# Fitting a minibinder to a bacterial DUF6285 protein

The binder covers a largely helical surface of a bacterial DUF6285 domain-containing protein. Leucines, an isoleucine and a tryptophan form a nonpolar stretch there, with a loop at one side and charged residues around the rim. The binder is a 76-residue minibinder that faces this surface with its second and third helices. None of these binders has been made or assayed, so every structure and binding effect is a prediction.

Target sequence: MQDQPTAKELIEAVADFIRNHAMPQLQGHAAFHARVAANALDIVKRELEVAPAANSDEISRLTELLGHGGLLEDLNRELCEKIEQGQIGLDTPGLADHLWKTTLTKLSIDQPNYSGYRRAIEELGGG

Starting binder: GMTREEAVERVERMIRESEELIAQRPNTEQEAEVLERVKELFEMVRAANLSDKKFLEALEPLILLLVAFIEQVKSH

Predicted starting complex, target first:
């Protein structure tokens, strides 16, 4: 028996309870919202597994692109706005690299052994 | 928000527009390479078995790349 479960272990336990014990006893809107809640916990668990390093790298790249740090959500919102306004474009150093790495990171959370991902990682390591 | 099907259709339209812009201009080899990389990433996202939410999140950087691509090619 563990005395101090990790946040990931707690999230797994709660999601399991919702799916396997609570949802079978629910109907209609309550069952739907319980499924959404359990799915949300899965997302949080994957983010906890991968996000600390990935978020740090993403913030680092955004800081170089935007010239300041900040919360990841705010930096991404600002990047989107500047791209749409034409202030940041394809000729901006690091933009394409940043966006490619962001896509690859999102893929790695669900499919770390996906062959396209491994090939792309080899190319970035060479570059 | 946007559905998965709407996002796919938007990316496909932007890729076609990008291809047409390149075809209409000389000296676009660098732009063609970027577009091929975007198409590869798009196919990787489509092949990955992602939830709708994660699928849309993975497409967001590609859509931004395509927006930046189209704006740059149109202005040059």
């Amino acid at each position: 028996m563990q005395d101090q479960p990790t946040a990931k272990e707690l999230i797994e336990a709660v999601a399991d309870f919702i799916r396997n014990h609570a949802m079978p006893q629910l109907q209609g809107h309550a069952a739907f919202h319980a499924r959404v809640a359990a799915n949300a916990l899965d997302i949080v668990k994957r983010e906890l597994e991968v996000a600390p390093a990935a978020n740090s790298d993403e913030i680092s790249r955004l800081t170089e692109l935007l010239g300041h740090g900040g919360l990841l959500e705010d930096l991404n919102r600002e990047l989107c706005e500047k791209i749409e306004q034409g202030q940041i474009g394809l000729d901006t150093p690091g933009l394409a690299d940043h966006l490619w790495k962001t896509t690859l990171t999102k893929l790695s959370i669900d499919q770390p052994n996906y062959s396209g991902y491994r090939r792309a990682i080899e190319e970035l390591g060479g570059g | 928000g946007m559905t998965r099907e709407e996002a796919v259709e938007r990316v496909e339209r932007m890729i076609r527009e990008s291809e047409e812009l390149i075809a209409q201009r000389p000296n676009t080899e660098q732009e063609a390479e970027v577009l091929e990389r975007v198409k590869e990433l798009f196919e990787m996202v489509r092949a990955a078995n992602l939830s709708d939410k994660k699928f849309l999140e993975a497409l967001e950087p590609l859509i931004l790349l395509l927006v930046a691509f189209i704006e740059q090619v149109k202005s040059h």

Each step alters the parent, meaning the best design so far, and is compared with it. All changes are in the binder.

## The middle of the binding face

What happens with Val38Leu/Pro61Ile, a change in each of the facing helices?

The result is a large predicted loss. In the parent, binder Val38 grazes target Trp100, while binder Pro61 rests against target Leu99 and Thr102. The variant cannot be placed reliably on the target. Both new side chains are bigger, so crowding is plausible, but their effects cannot be separated.

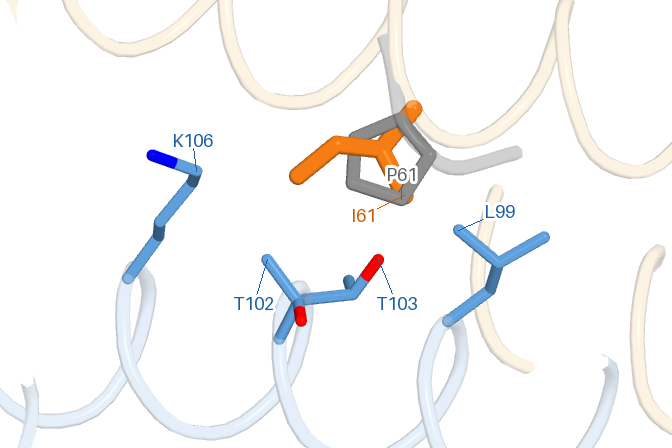
Pro61Ile is overlaid on the parent's pose near target Leu99, Thr102, Thr103 and Lys106, with the old side chain gray, the new one orange and target residues blue. Each close-up shows one of several predicted models, with close polar atoms joined by dashes; the description keeps to bonds found in a majority of the models.

## The third helix beside target Cys80, Ile83 and Glu84

How does Glu71Asn, late in the third helix, fare?

It ranks better and becomes the parent. Glu71 has no consistent partner, whereas Asn71 lightly brushes target Ile83 and Glu84, and binder Leu65 gains a contact with target Leu90. A neutral amide may sit more comfortably near the acidic Glu84 than another negative charge does.

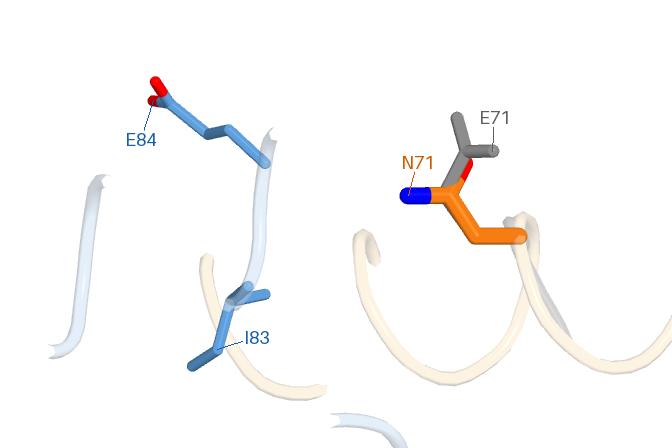
Glu71Asn is shown beside target Ile83 and Glu84.

What does Leu64Ile do in the middle of that helix?

It makes a much poorer predicted binder. Either side chain meets target Cys80 and Leu99, but binder Glu57 loses touch with target Lys106, and the backbone of binder Ala58 loses its hydrogen bond to target Thr103. Isoleucine has leucine's size but branches closer to the backbone, which may shift how the helix lies. Leu64 stays.

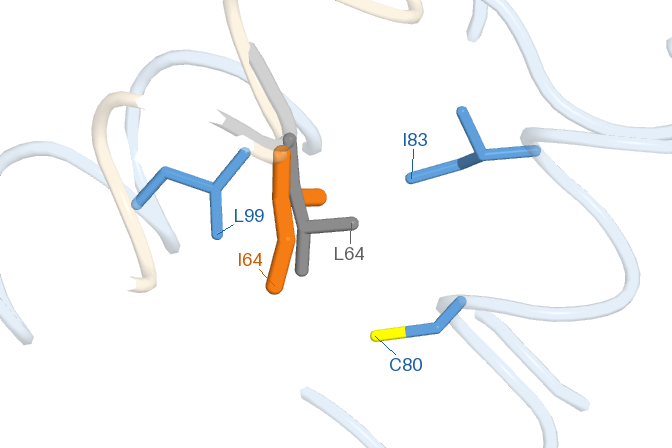
Leu64Ile appears with target Cys80, Ile83 and Leu99.

## Opposite ends of the interface

What follows from Met44Glu/Asn71Glu, which puts an acid on each facing helix?

The pair ranks worse and is dropped. Binder Met44 lies against target Leu107, Tyr114, Gly116, Tyr117 and Ala120, while Glu44 only skims target Leu104 and Leu107. Position 71 loses its light contacts, and binder Leu65 leaves target Leu90. A carboxylate seems ill suited to methionine's largely nonpolar site, but Glu71 alone already ranks below Asn71, so the cost of Glu44 is uncertain.

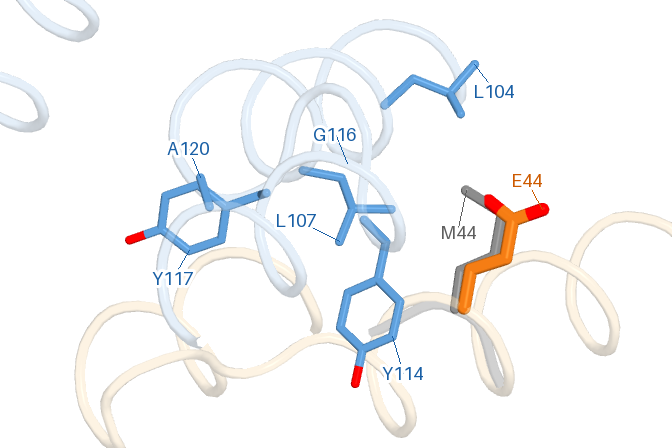
Met44Glu is drawn among target Leu104, Leu107, Tyr114, Gly116, Tyr117 and Ala120.

## The target loop around Leu90

How does the design respond to Gln72Ile, near the end of the third helix?

The modelled interface deteriorates sharply. Gln72 lies along target Leu90 and Asp91 and hydrogen-bonds to their backbone. Ile72 still reaches the loop, at Gly89 and Leu90, but its hydrocarbon side chain cannot form those bonds. Binder Leu65 also parts from target Leu90 and Trp100. The loop's exposed backbone appears to favor a polar partner.

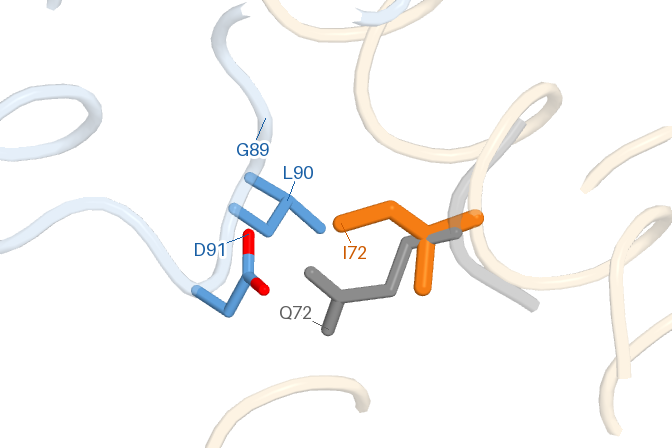
Gln72Ile is seen next to target Gly89, Leu90 and Asp91.

And Ala68Tyr, one helical turn earlier?

This change is expected to hurt greatly. The methyl group of Ala68 sits against target Gly89, and with tyrosine no dependable binding arrangement emerges. Glycine lets a neighbor come very close to the main chain, so there is probably too little room for an aromatic ring.

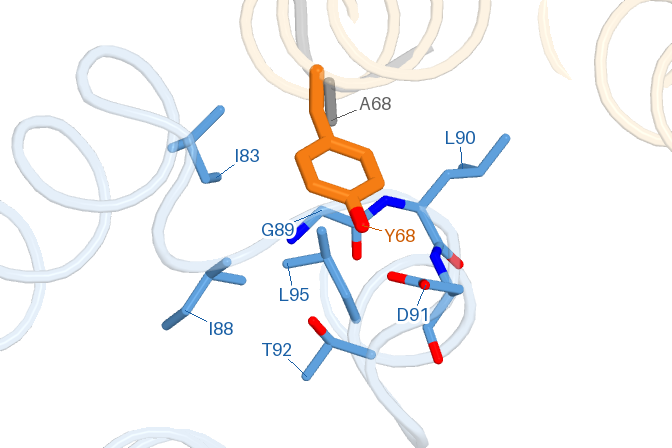
Ala68Tyr is overlaid on the parent's pose, with target Ile83, Ile88 through Thr92, and Leu95.

What about Ala68Met at the same position?

It brings a predicted loss. Methionine keeps the contact with target Gly89 and extends to Ile83, Leu90 and Leu95. However, target Leu90 loses both its backbone hydrogen bond with binder Gln72 and its contact with binder Leu65. The flexible chain seems to find room at its neighbors' expense, a reminder that touching more of the target need not improve the fit.

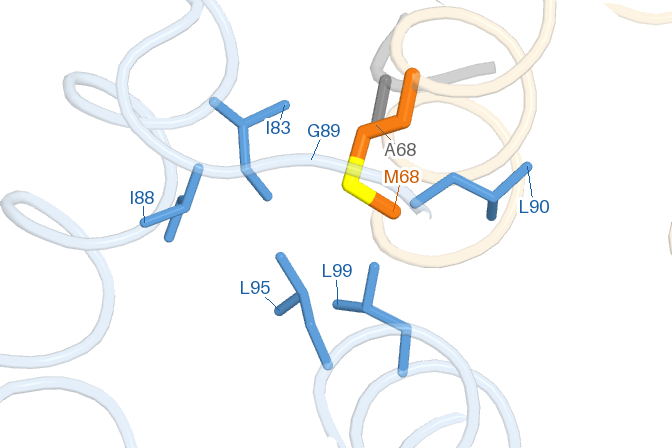
Ala68Met is shown with target Ile83, Ile88, Gly89, Leu90, Leu95 and Leu99.

## The target helix from Leu99 to Asp110

What is the effect of Ala58Glu, early in the third helix?

The variant is a poorer predicted binder. Ala58 touches target Lys106, and its backbone hydrogen-bonds to target Thr103. Glu58 reaches target Lys106 and Leu107, but gives up that bond and brings its charge near target Asp110. The contacts of binder Val45 with Leu107 and binder Glu57 with Lys106 also disappear. Added bulk and charge repulsion may both contribute.

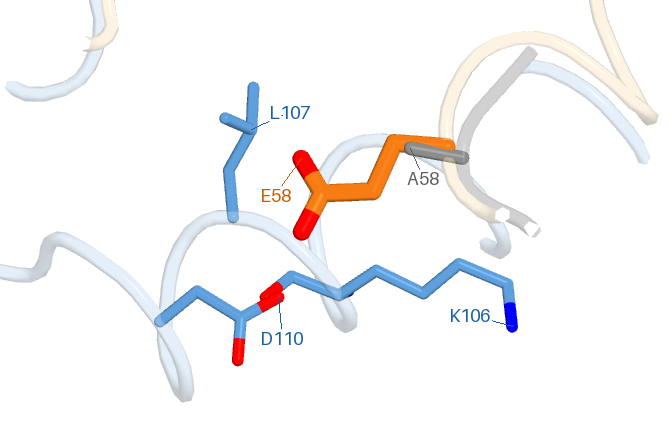
Ala58Glu appears beside target Lys106, Leu107 and Asp110.

How does the uncharged Ala58Leu compare with the parent?

It ranks far worse. Alanine's close approach to target Thr103 and Lys106 gives way to a complex too uncertain to interpret. Since a charged and a nonpolar replacement both fall behind, size is the likely common problem, with branched leucine perhaps harder to accommodate.

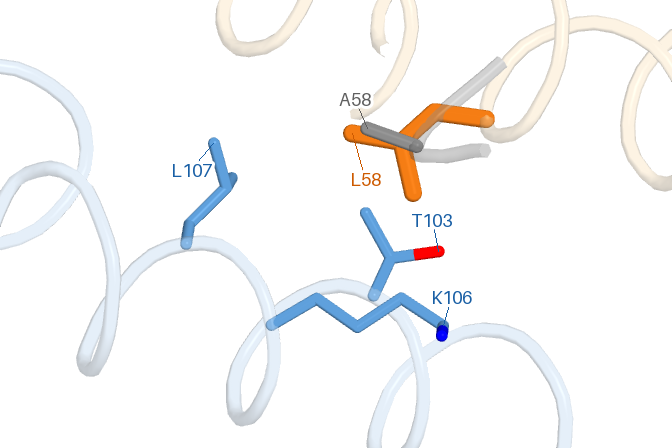
Ala58Leu is drawn with target Thr103, Lys106 and Leu107.

What comes of Pro61Ser, a turn further along?

A large loss is predicted. Proline's ring nestles against target Leu99 and Thr102, and the serine variant has no well-defined position on the target. Small, polar serine may fail to replace that nonpolar surface, or proline may shape the helix in a way that suits the site. Here the loss can be assigned to position 61 alone.

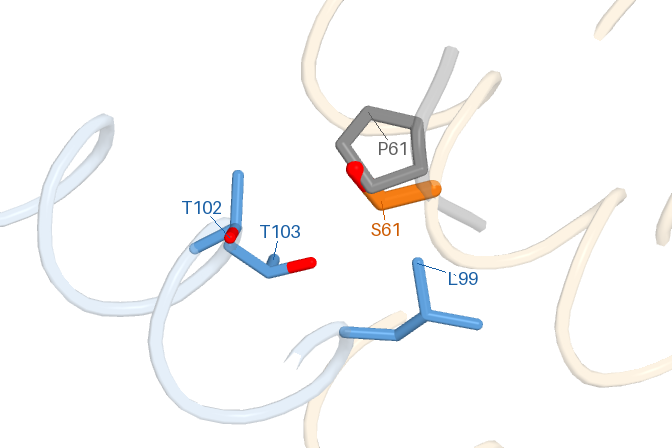
Pro61Ser is shown near target Leu99, Thr102 and Thr103.

Where does Ala47Ser/Ala58Leu rank, with a second-helix change joining the leucine?

It ranks far below the parent. Binder Ala47 ordinarily touches target Tyr114, and Ala58 meets target Thr103 and Lys106, but the variant's contacts cannot be trusted. Ala58Leu behaves this way by itself, so the step says little about serine beyond its failure to compensate.

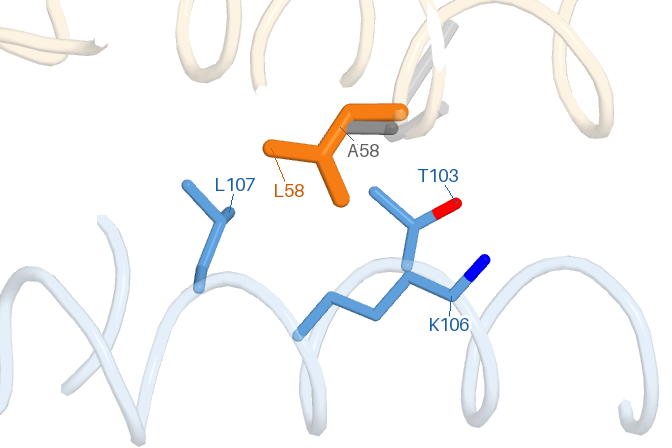
The Ala58Leu change of this pair is seen with target Thr103, Lys106 and Leu107.

## The nonpolar surface around target Ile83, Leu90 and Trp100

What happens when Ala68Gly removes a methyl group?

The design becomes a much poorer predicted binder. The contact with target Gly89 is gone, leaving a faint one with target Ile83. Elsewhere, binder Leu41, Pro61 and Leu64 lose target Leu104, Thr102 and Leu99, respectively, and binder Glu31 nears the like-charged target Asp91. Glycine may both leave a gap and loosen the helix, which would account for such scattered effects.

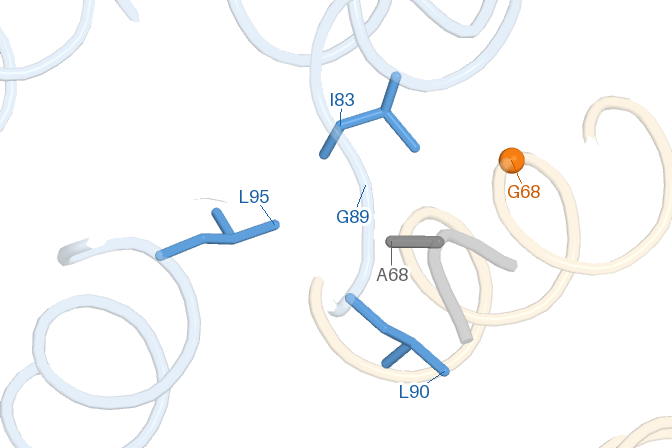
Ala68Gly appears with target Ile83, Gly89, Leu90 and Leu95.

How does Leu62Phe/Leu64His, placing two rings in the third helix, turn out?

It is expected to hurt badly. In the parent, binder Leu62 just reaches target Thr103, and Leu64 sits against target Cys80 and Leu99. The variant finds no convincing placement. Polar histidine may be a mismatch for that oily patch, and phenylalanine may be too large, but neither is tried alone.

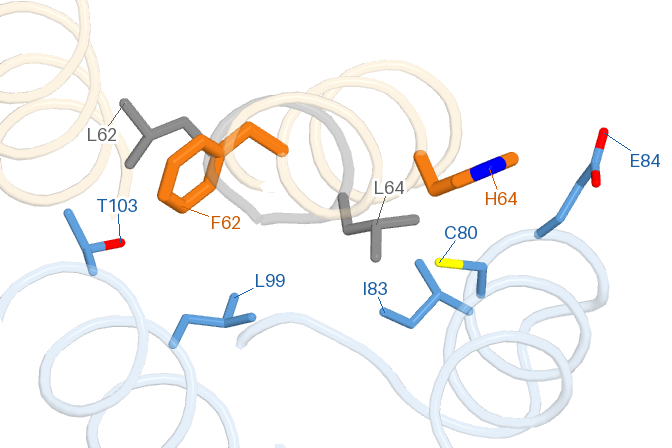
Leu62Phe/Leu64His is shown with target Cys80, Ile83, Glu84, Leu99 and Thr103.

What does Phe69Ile do further along the same helix?

It yields a predicted gain and is carried forward with Asn71. Both side chains contact target Leu90. On the second helix, binder Glu40 is no longer close to the like-charged target Glu123, although binder Met44 loses target Gly116 and Ala120. A smaller nonpolar group may settle more easily beside the loop, but the contacts do not clearly explain the gain.

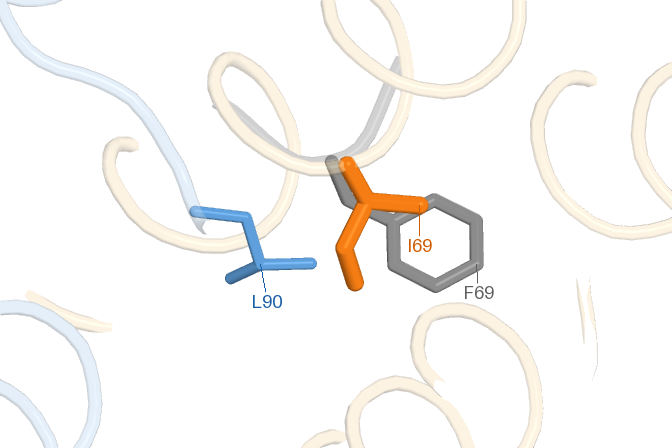
Phe69Ile is drawn beside target Leu90.

What is the outcome of Ile63Arg/Leu65Ala, on either side of Leu64?

The modelled interface improves, and both changes enter the parent. Ile63 has no regular target contact, whereas Arg63 forms a salt bridge with target Glu84. Leu65 touches target Ala96 and Leu99, while Ala65 meets target Trp100 instead. Binder Val34 and Val38 also close onto Trp100, though binder Leu41 loses target Thr103. The charge pair, a snugger fit around the tryptophan, or both could be responsible.

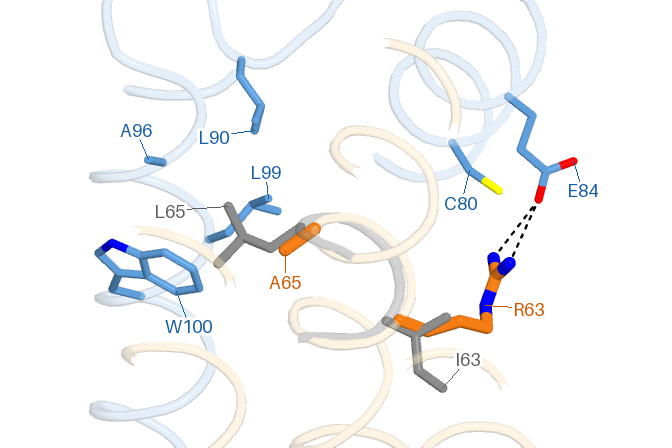
Ile63Arg/Leu65Ala appears among target Cys80, Glu84, Leu90, Ala96, Leu99 and Trp100.

How does Arg37Leu/Arg63Val, replacing an arginine on each facing helix, fare?

It ranks far worse, so both arginines stay. Leu37 touches target Trp100 as Arg37 does, but Val63 makes no lasting contact, and the salt bridge to target Glu84 vanishes. That is the most visible explanation. Arginine can also interact favorably with an aromatic ring through its charge, so position 37 may share in the loss.

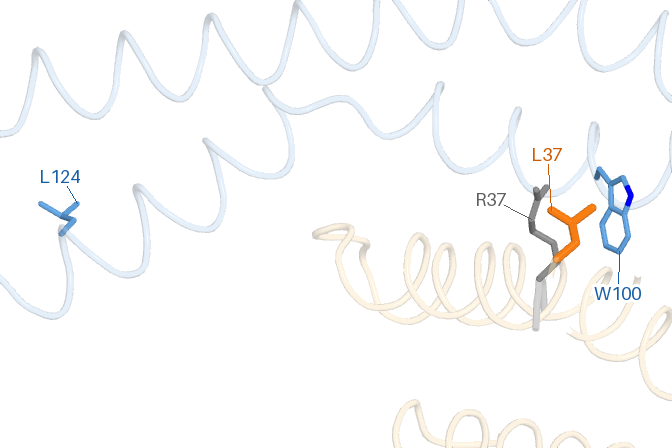
Arg37Leu is shown with target Trp100 and Leu124.

What does Ala68Asn do in this parent?

It is expected to hurt, and alanine is kept. Ala68 now contacts target Leu90, and Asn68 adds target Gly89. Binder Gln72 gains a hydrogen bond to the Leu90 backbone and binder Lys54 a salt bridge to target Asp110, but binder Asn71 loses the hydrogen bond it makes in this parent to the backbone of target Ile83. These mixed shifts leave the cause unclear, though the result fits a site sized for alanine.

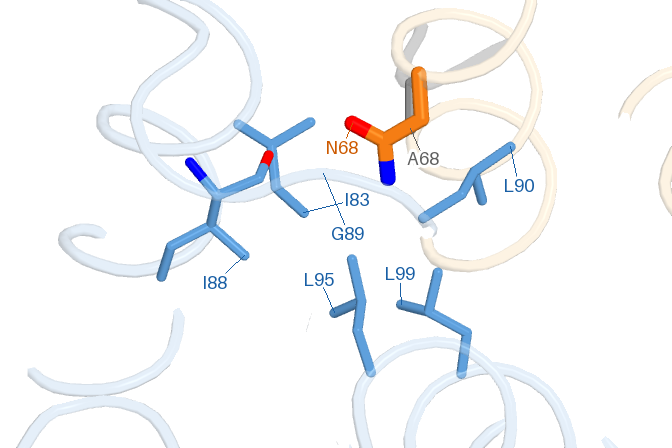
Ala68Asn is seen with target Ile83, Ile88, Gly89, Leu90, Leu95 and Leu99.

## The interface as a whole

The best design carries Ile63Arg/Leu65Ala/Phe69Ile/Glu71Asn and is a far better predicted binder than the start.

Its sequence: GMTREEAVERVERMIRESEELIAQRPNTEQEAEVLERVKELFEMVRAANLSDKKFLEALEPLRLALVAIINQVKSH

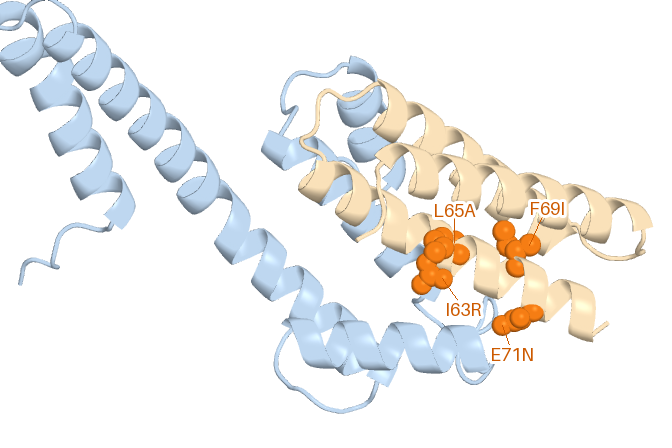
The whole complex shows the target in pale blue and the binder in pale orange, with side chains that differ from the start as orange spheres.

What does this target want from a binder?

The predictions favor a closely fitted nonpolar center. On the binder's second helix, Val34, Val38, Leu41 and the long side chain of Arg37 gather around target Trp100, while Met44 and Val45 cover target Leu107. On the third, they favor proline at 61 and leucine at 64 against target Leu99, alanine at the close approaches of 58 and 68, and isoleucine over phenylalanine at 69.

At the rim, they favor polar partners: binder Asn71 by the backbone of target Ile83, binder Gln72 by the Leu90 loop, and binder Arg63 opposite target Glu84, the last supported together with Ala65. Binder Glu57 also pairs with target Lys106 in the model.

They argue against enlarging 58 or 68, glycine at 68, serine at 61, isoleucine at 64 or 72, and acids at 58, 71 and possibly 44. Throughout, a side chain is best judged by what happens to its neighbors' contacts as well as its own.